# Reading a nanobody interface on an MpsC-domain protein, one replacement at a time

## How the starting design sits

The starting design is a nanobody of 117 residues, posed against the Na+-translocating membrane potential-generating system MpsC domain-containing protein from Peptococcaceae. Every structure and every outcome described here is computed, not measured in a laboratory. Residues are numbered in order along each chain.

Target sequence: MSSRKERTAGDDYLGDVKQEIIRCYNQVNQRIFNIGTKWVKVELSDHYIFVIAKHRRVAGNAIVDQKLPILSRMVDVVLLDEFKESLNIELSRQLNLDIETVLKDYDPLTELAGTLIVLNKPL

Starting design: QVQLVESGGGLVQSGDSLRLSCTASGRIGRIFDMGWYRQAPGKRRELVADISVVGRTKYADSVKGRFTISRDNTKDTVYLQMNSLKPEDTAVYYCNALVGLDLEEYWGKGTQVTVSS

Structure prediction before any mutation:
Amino acid sequence: MSSRKERTAGDDYLGDVKQEIIRCYNQVNQRIFNIGTKWVKVELSDHYIFVIAKHRRVAGNAIVDQKLPILSRMVDVVLLDEFKESLNIELSRQLNLDIETVLKDYDPLTELAGTLIVLNKPL
Amino acid sequence: QVQLVESGGGLVQSGDSLRLSCTASGRIGRIFDMGWYRQAPGKRRELVADISVVGRTKYADSVKGRFTISRDNTKDTVYLQMNSLKPEDTAVYYCNALVGLDLEEYWGKGTQVTVSS
Repeated sequence: MSSRKERTAGDDYLGDVKQEIIRCYNQVNQRIFNIGTKWVKVELSDHYIFVIAKHRRVAGNAIVDQKLPILSRMVDVVLLDEFKESLNIELSRQLNLDIETVLKDYDPLTELAGTLIVLNKPL
Repeated sequence: QVQLVESGGGLVQSGDSLRLSCTASGRIGRIFDMGWYRQAPGKRRELVADISVVGRTKYADSVKGRFTISRDNTKDTVYLQMNSLKPEDTAVYYCNALVGLDLEEYWGKGTQVTVSS
């Protein structure tokens, strides 16, 4: 086996990047929402990083949810905005990415979260 | 399209140190891996060390503990610090990079390292 074939056969360079993205996602998710994920999948494209994850809905404070539902929803929005900003910062730092924007949505019926990271330069 | 330019080679004595640098230039996607190979006369080109974009390193057994690879992603530059050099390290050292999602491979022209006893 040549040195070049040994290097290629034993390495998953794109997988390394996906693993780092997953690590960043889970770290930010835990910090902002204090909840783990059941799984996280990453797809890479030239200008896009797509992250799909499955996790339970973030539990609110039951008293606040019942007595001040509008405030509870406002908290959810703030936490989502904080997640997007924190993920942008963390990924930019760890992978030196030039991120244009982070888009995110969550479906509580399927417990799926989708995150689209749009890059200014190709990955 | 990517050009790799090595520097830092030379003639040194056994036990000395050298630091190699390799800078990538050109317009392209992300460099997923950079590394160093070497080829001595009459021998096959062999991996010396490489480092991925996330900092994972690999070293040939013959250089572990003596050589250190590092990377500056903001400058697209890889460094090889070679300590405790031996005559057996004499070779042309080539820079190598894997670029873009297709992991296209690029080679430098090489820099000579000669270690006298």

The binder lies mainly across a target helix that carries Arg7, Tyr13, Leu14, Asp16 and Val17, and reaches the target's C-terminal end at Leu123. In CDR1, Phe32 rests on Tyr13, Leu14 and Val17, while the side chain of Arg30 hydrogen-bonds to the backbone of the target's Leu95 and Asn96 and also covers Leu123. Arg7 of the target is surrounded: binder residues Asp33 and Asp50 form salt bridges with it, and Tyr37 and Asn96 hydrogen-bond to it. In CDR2, Arg56 pairs with the target's Asp16 and Lys58 with its Asp11. In CDR3, Leu98 and Leu103 lie against Tyr13, and Leu101 reaches Leu44 and Ser45.

For each candidate below, try to predict the outcome before reading past the question. Each is compared with the template, the best design up to that point.

## CDR2 and CDR3 over Arg7 and Tyr13

What happens if S52Y puts a large aromatic ring in CDR2, where a small serine sits near the target's Asp16?

The replacement is expected to hurt, so the template stays as it is. Tyr52 gains only loose contact with the target's Arg4 and Asp16, and the whole pose shifts. Arg30 loses its hydrogen bonds to the backbone of Leu95 and Asn96, and Phe32 comes away from Leu14. The ring's bulk probably forces this shift, and the few new contacts on Leu123 and Arg4 do not make up for it.

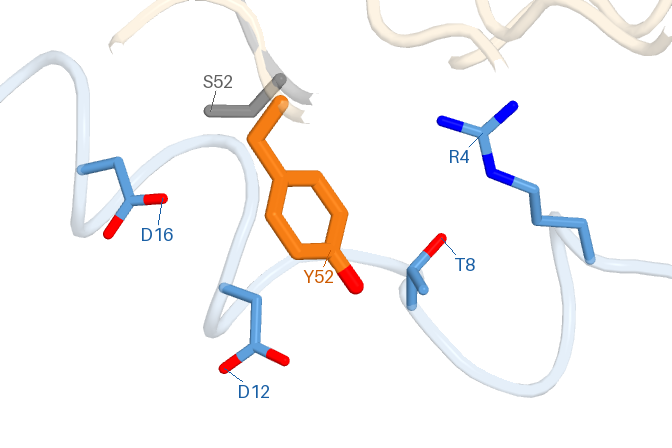
S52Y in close-up, with the old side chain gray, the new one orange and the target's Arg4, Thr8, Asp12 and Asp16 blue. These views use one predicted model apiece and draw its polar contacts as dashes; the description keeps to bonds found in a majority of the models.

What does L98S do in CDR3, where the leucine lies against the target's Tyr13?

The predicted effect is strongly negative, and the leucine stays. With Ser98, the model no longer settles on a reliable placement for the binder. Serine is smaller and more polar than leucine, so it likely offers Tyr13 too little nonpolar surface.

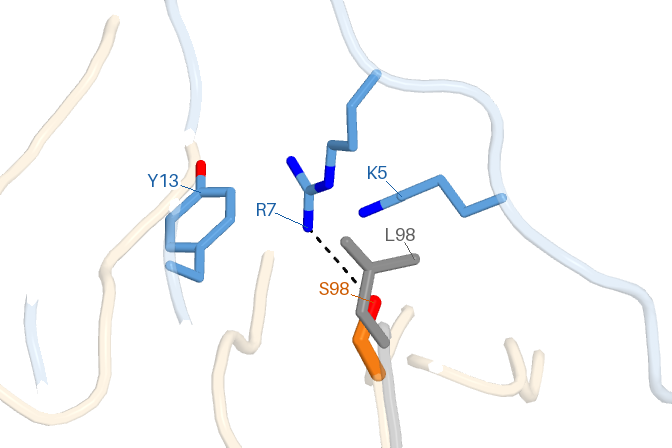
L98S in close-up, beside the target's Lys5, Arg7 and Tyr13.

Now three positions change together: D50W and R56K in CDR2, and N96W in CDR3. Asp50 and Asn96 both contact the target's Arg7, and Arg56 pairs with Asp16. Does the interface tolerate this?

The set is predicted to be severely harmful, and none of it is kept. No dependable pose remains from which to read new contacts. D50W removes a negative charge facing the positive Arg7, a plausible source of the damage, but the candidate cannot separate the three replacements.

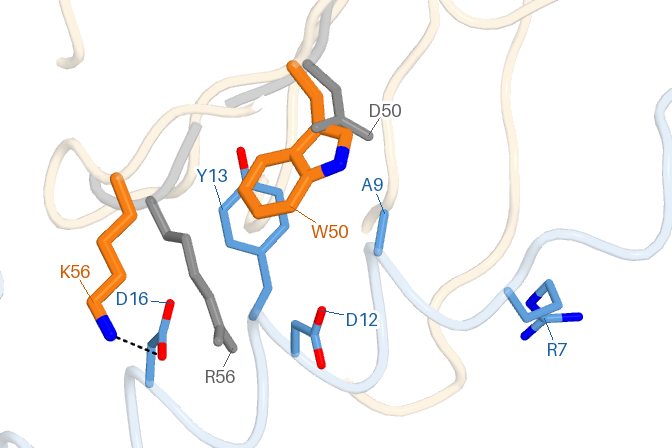
D50W and R56K in close-up, with the target's Arg7, Ala9, Asp12, Tyr13 and Asp16.

## Asp16 and the edge near Arg4

What if R56K is paired instead with G29R, a CDR1 change close to the target's Leu123?

This pair is predicted to be helpful, and both replacements join the template. Lys56 keeps the salt bridge with the target's Asp16, as expected when one positive side chain replaces another. Arg29 makes only light contact with Pro122 and Leu123, and Tyr37 loses its hydrogen bond to Arg7. The contacts therefore do not explain the gain, and neither replacement can claim it alone.

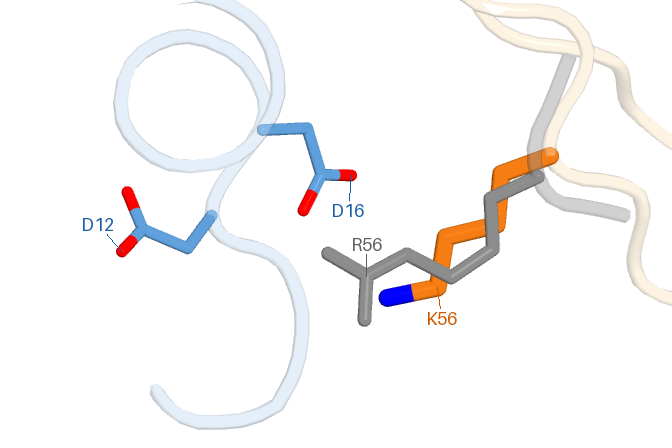
R56K in close-up, beside the target's Asp12 and Asp16.

Near the end of CDR3, D102E, E105P and Y106K arrive together. In the template, Asp102 lightly touches the target's Arg4, Glu105 sits firmly against it, and Tyr106 has no lasting contact. What follows?

The combination is expected to hurt badly, and the template is unchanged. The binder loses its well-defined placement. E105P takes a negative charge away from the positive Arg4, which may contribute, though the other two replacements could matter as much.

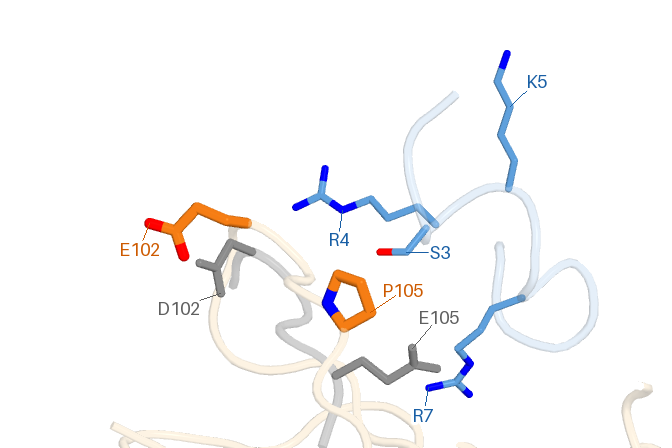
E105P and D102E in close-up, with the target's Ser3, Arg4, Lys5 and Arg7.

## CDR1 at the target's C-terminal end

Suppose R29G and K56R restore the starting residues at both positions, while I28L swaps one nonpolar side chain for another near the target's Pro122. Is this a small step?

Its predicted effect is strongly negative, so Ile28, Arg29 and Lys56 remain. No trustworthy pose survives. The starting design, which differs from this candidate only at position 28, does hold a pose, so suspicion falls on I28L. Yet Ile28 touches Pro122 only lightly, and the contacts do not show why leucine would be so costly.

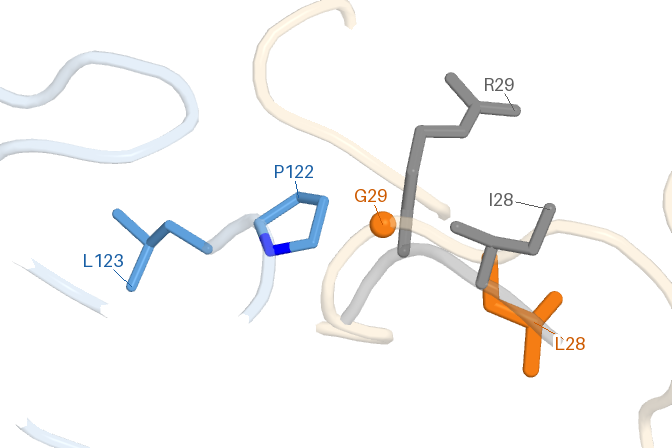
R29G and I28L in close-up, beside the target's Pro122 and Leu123.

Next, R29I makes the CDR1 position nonpolar, and L101F enlarges the CDR3 side chain that covers the target's Leu44, Ser45 and Leu123. Does more nonpolar surface pay off?

The pair is predicted to be very harmful, and neither replacement is carried forward. The model finds no firm placement. Phenylalanine is bulkier than leucine and may not fit where Leu101 sits, but R29I changes at the same time and may share the blame.

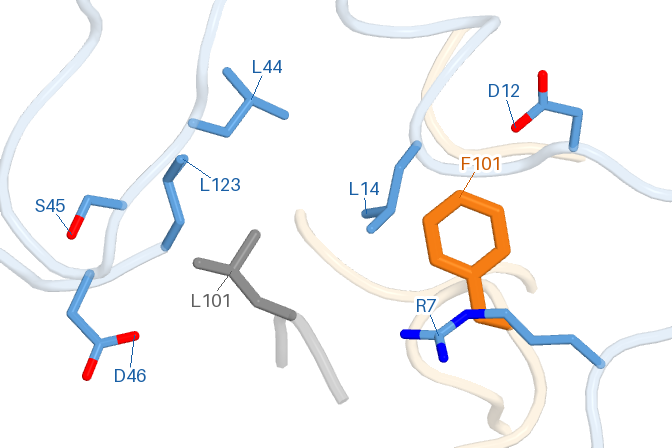
L101F laid onto the earlier design's pose, with the target's Arg7, Asp12, Leu14, Leu44, Ser45, Asp46 and Leu123.

What about R30S, D50Y and Y106N together, which change one residue in each CDR?

They are expected to hurt, and all three are set aside. Ser30 still touches the target's Leu123 but loses Arg30's hydrogen bonds to the backbone of Leu95 and Asn96. Asp50, only loosely placed near Tyr13 in this template, gives way to a tyrosine with no stable contact, and position 106 has none before or after. Elsewhere, Val54 leaves Val17 and Lys58 loses its salt bridge with Asp11. That lost charge pairing may be part of the cost, despite a new hydrogen bond from Arg29 to the backbone of Leu123.

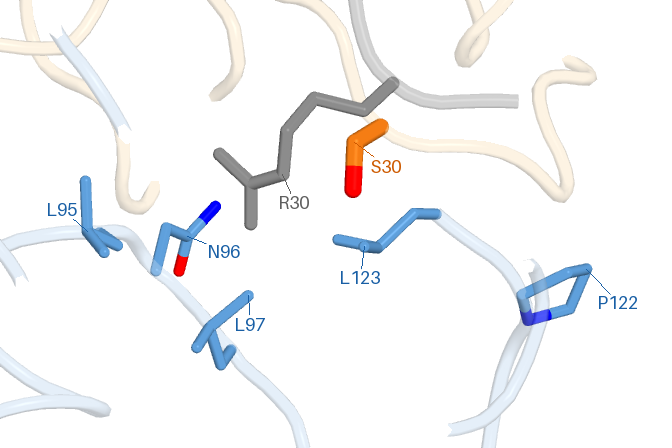
R30S in close-up, with the target's Leu95, Asn96, Leu97, Pro122 and Leu123.

## CDR2 beside Asp11, CDR1 beside Leu123

S52Y returns, now on a template with Arg29 and Lys56. Does the new background change the answer?

The predicted effect is negative again, this time strongly, and Ser52 stays. Tyr52 looks well occupied: it hydrogen-bonds to the target's Asp11 and lies against Asp11 and Tyr13. However, Lys58 loses its salt bridge with that same Asp11. The large ring probably intrudes on a charge pairing that the small serine leaves alone.

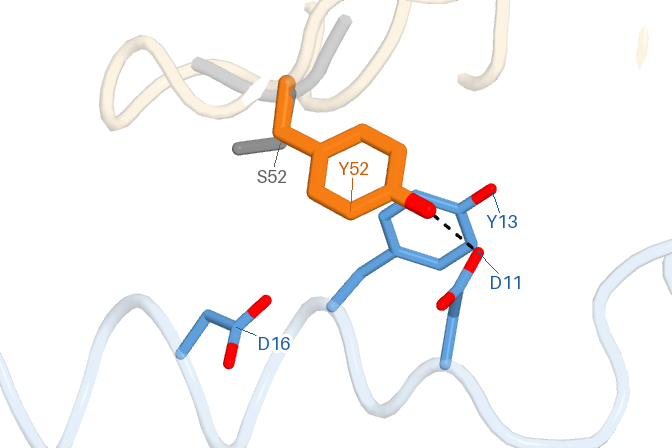
S52Y in close-up, beside the target's Asp11, Tyr13 and Asp16.

F32Y adds a hydroxyl to the central CDR1 ring, R29G brings back the original glycine, and D102S removes a CDR3 acid that lightly touches the target's Arg4. What do they do together?

The set is predicted to be helpful, and all three enter the template. Tyr32 keeps Phe32's contacts with Leu14, Val17 and Leu123, and its side chain adds a hydrogen bond to the backbone of Leu123. Gly29 still lies lightly near Pro122 and Leu123, while Ser102 has no lasting contact. Arg30 also gains contact with Leu97 and a backbone-to-backbone hydrogen bond with Leu123. A ring that is both aromatic and able to hydrogen-bond seems to suit this spot, but the gain belongs to the set.

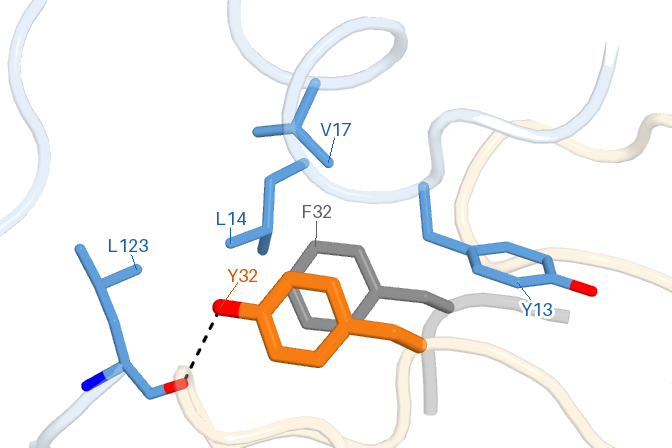
F32Y in close-up, with the target's Tyr13, Leu14, Val17 and Leu123.

In CDR2, V53E and V54Q replace two nonpolar side chains. Val54 rests on the target's Asp16 and Val17, and Val53 lightly touches Val17. Can polar groups serve here?

The pair is expected to hurt severely, and both valines stay. The binder no longer has a reliable pose. V53E brings a negative charge near the target's negative Asp16, and repulsion is a reasonable suspicion, though V54Q is not tested separately.

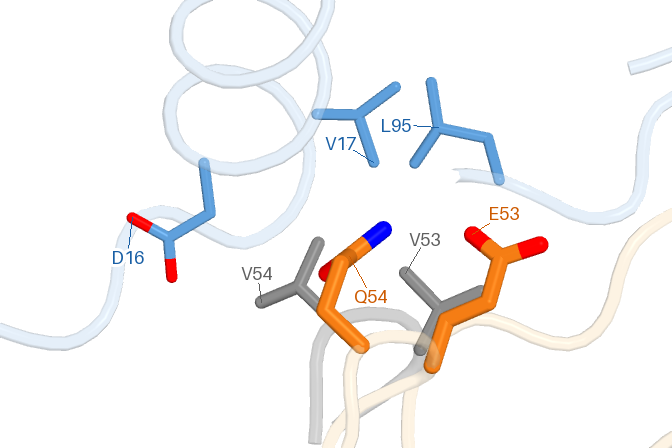
V54Q and V53E laid onto the earlier design's pose, with the target's Asp16, Val17 and Leu95.

R30M replaces a CDR1 arginine that has hydrogen bonds to the backbone of the target's Leu95, Asn96 and Leu123, plus contact with Leu97 and Leu123. Is giving those up too expensive?

The replacement is predicted to be helpful, and Met30 joins the template. It keeps only the contact with Leu123, but Tyr32 now also touches Tyr13, and the backbone of the binder's Asn73 hydrogen-bonds to the target's Asn96. Leu103 loses its contact with Leu14. A flexible nonpolar side chain may simply suit nonpolar Leu123 better than a charged one.

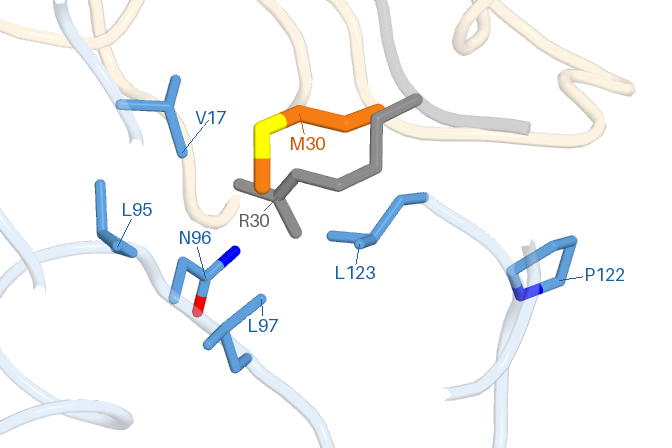
R30M in close-up, with the target's Val17, Leu95, Asn96, Leu97, Pro122 and Leu123.

What if G29A adds a methyl group in CDR1 while Y32E replaces the central ring with an acid?

The predicted effect is strongly negative, and the template keeps Gly29 and Tyr32. No stable placement is found. Tyr32 touches Tyr13, Leu14, Val17 and Leu123, and a charged glutamate is poorly suited to such a largely nonpolar patch. G29A may contribute as well.

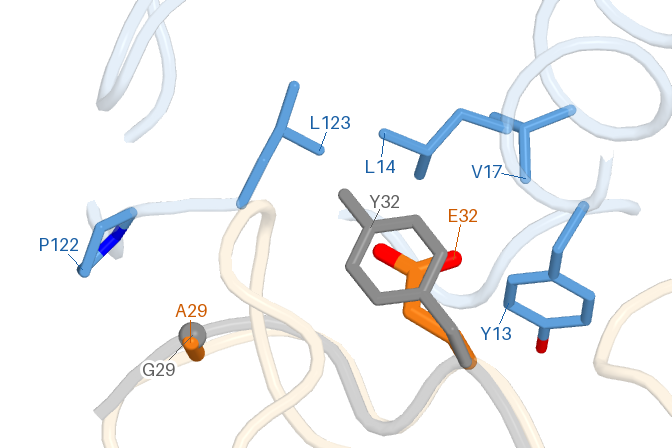
Y32E and G29A in close-up, beside the target's Tyr13, Leu14, Val17, Pro122 and Leu123.

## The CDR3 loop, from Arg7 to Leu44

G100L gives CDR3 a large nonpolar side chain, while E105R reverses the charge of the residue against the target's Arg4. How do they fare?

The pair is expected to hurt, and neither replacement is kept. Leu100 does find Tyr13, Leu14 and Val17, but the pose shifts, and Tyr32 loses Leu14 and Leu123. Asp33 also loses its salt bridge with Arg7, and Arg105 has no lasting contact. Leu100 probably competes with Tyr32 for the same nonpolar surface, though E105R also sets two positive charges near each other.

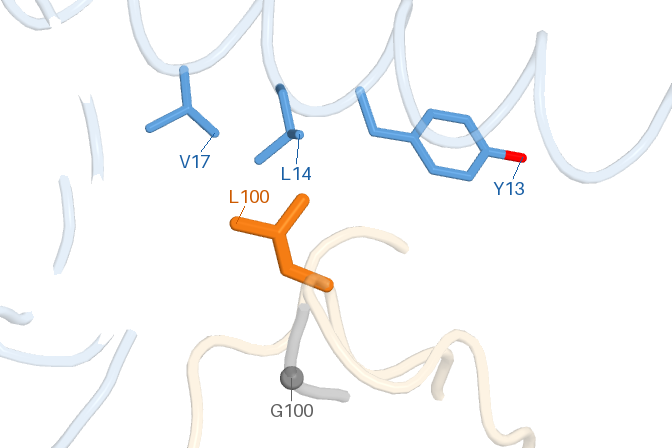
G100L in close-up, with the old binder laid onto the new pose and the target's Tyr13, Leu14 and Val17.

G29F, G100E and L101W enlarge three loop positions at once. Leu101 now covers the target's Leu44, Ser45 and Leu123 and shares a backbone-to-backbone hydrogen bond with Leu123. Is there room?

The set is predicted to be severely harmful, and the template does not change. The model gives no dependable pose. Crowding by the larger side chains is the likeliest reading, but the three cannot be told apart.

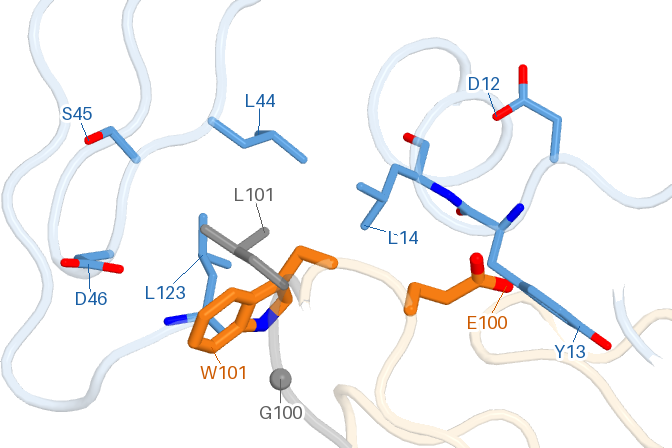
L101W and G100E laid onto the earlier design's pose, with the target's Asp12, Tyr13, Leu14, Leu44, Ser45, Asp46 and Leu123.

N96H changes a CDR3 residue that hydrogen-bonds to the target's Arg7. Is that contact indispensable?

The replacement is predicted to be harmless, with no real change either way, so the template keeps Asn96. His96 leaves Arg7 and only brushes Lys5. Asp33 loses its salt bridge with Arg7, Tyr37 moves off Arg7, and Tyr32 leaves Leu123. The contacts do not explain why these losses cost so little.

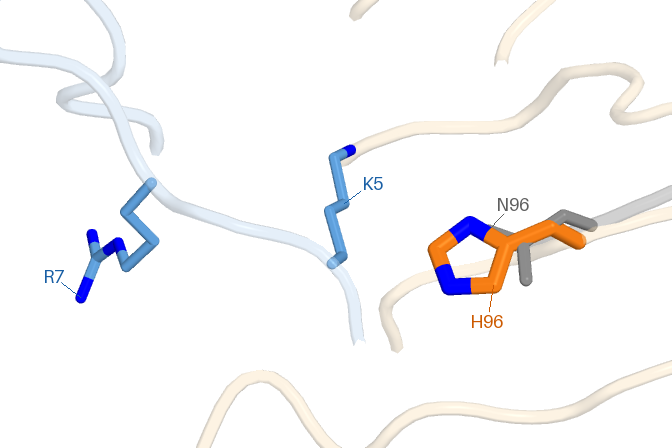
N96H in close-up, beside the target's Lys5 and Arg7.

L98W and L101F put aromatic rings at two CDR3 leucines. Leu98 now touches the target's Arg4, Arg7 and Tyr13. Do bigger rings grip better?

They are expected to hurt badly, and both leucines stay. Trp98 keeps only Tyr13. Phe101 holds Leu44 and Ser45 and adds Leu14 and Asp46, but its side chain leaves Leu123. The pose shifts, and Asp50 loses its salt bridge with Arg7. The added bulk probably pushes the loop out of place, though the share of each ring is unknown.

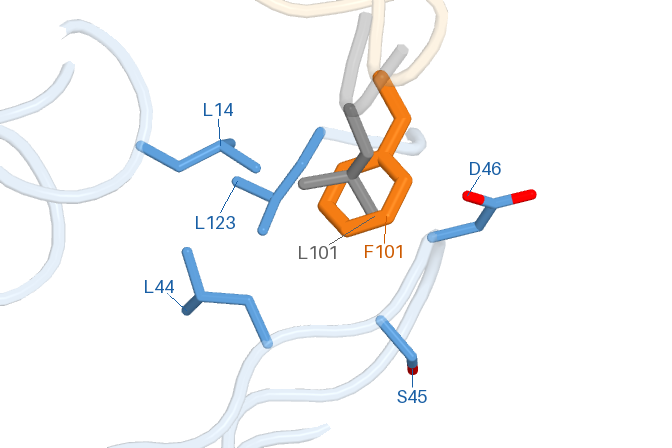
L101F in close-up, with the target's Leu14, Leu44, Ser45, Asp46 and Leu123.

L101Y tests position 101 by itself. Can a tyrosine replace the leucine?

The predicted effect is negative, and Leu101 remains. Tyr101 moves to Thr8 and Leu14, forms a backbone-to-backbone hydrogen bond with Ala9, and abandons Leu44, Ser45 and Leu123. The pose shifts, and both Asp33 and Asp50 lose their salt bridges with Arg7. A larger, more polar side chain seems unable to take leucine's place.

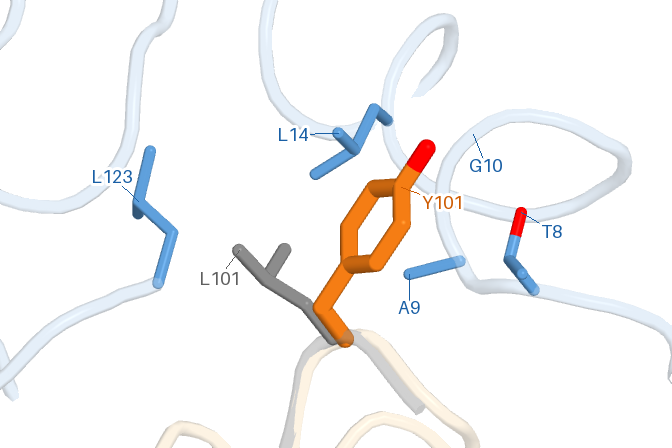
L101Y in close-up, with the old binder laid onto the new pose and the target's Thr8, Ala9, Gly10, Leu14 and Leu123.

## The final design

The best design overall is the template that took in R30M. It differs from the start by R30M, F32Y, R56K and D102S, with position 29 back to glycine. It is predicted to be far better than the starting design, and its modelled pose is confident.

Final design: QVQLVESGGGLVQSGDSLRLSCTASGRIGMIYDMGWYRQAPGKRRELVADISVVGKTKYADSVKGRFTISRDNTKDTVYLQMNSLKPEDTAVYYCNALVGLSLEEYWGKGTQVTVSS

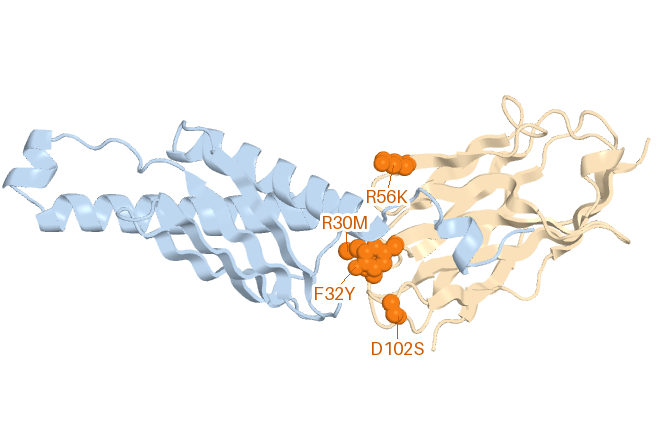
The whole final complex, with the target pale blue, the binder pale orange and the side chains that differ from the start shown as orange spheres.

## What this target wants from a binder

The predictions favor a nonpolar center with charged contacts around it. Over the target's Tyr13, Leu14, Val17 and Leu123, position 32 calls for an aromatic ring, with tyrosine appearing in the best design; an acid there is best avoided. Position 30 favors methionine beside Leu123.

In CDR3, leucine is favored at 98 and 101. Serine at 98 and tyrosine at 101 are each predicted to hurt alone, and larger rings at either position appear only in harmful combinations. Glycine at 100 also looks worth keeping, on the same combined evidence.

Around the edge, charge should complement the target. Acids at 33 and 50 can face Arg7, although losing the Asp33 salt bridge is not always predicted to be costly. Asparagine at 96 also reaches Arg7, but histidine is predicted to do about as well. A positive residue suits 56, opposite Asp16, and lysine at 58 can pair with Asp11. Glutamate at 105 sits well by Arg4, though its replacements were never tested alone.

Position 52 should stay small, since tyrosine is predicted to hurt there in two backgrounds. Valines at 53 and 54 look safer than polar or acidic side chains beside Asp16, but that evidence comes from a pair. Position 29 remains open, because arginine and glycine each arrive in a helpful set, and so does the serine at 102.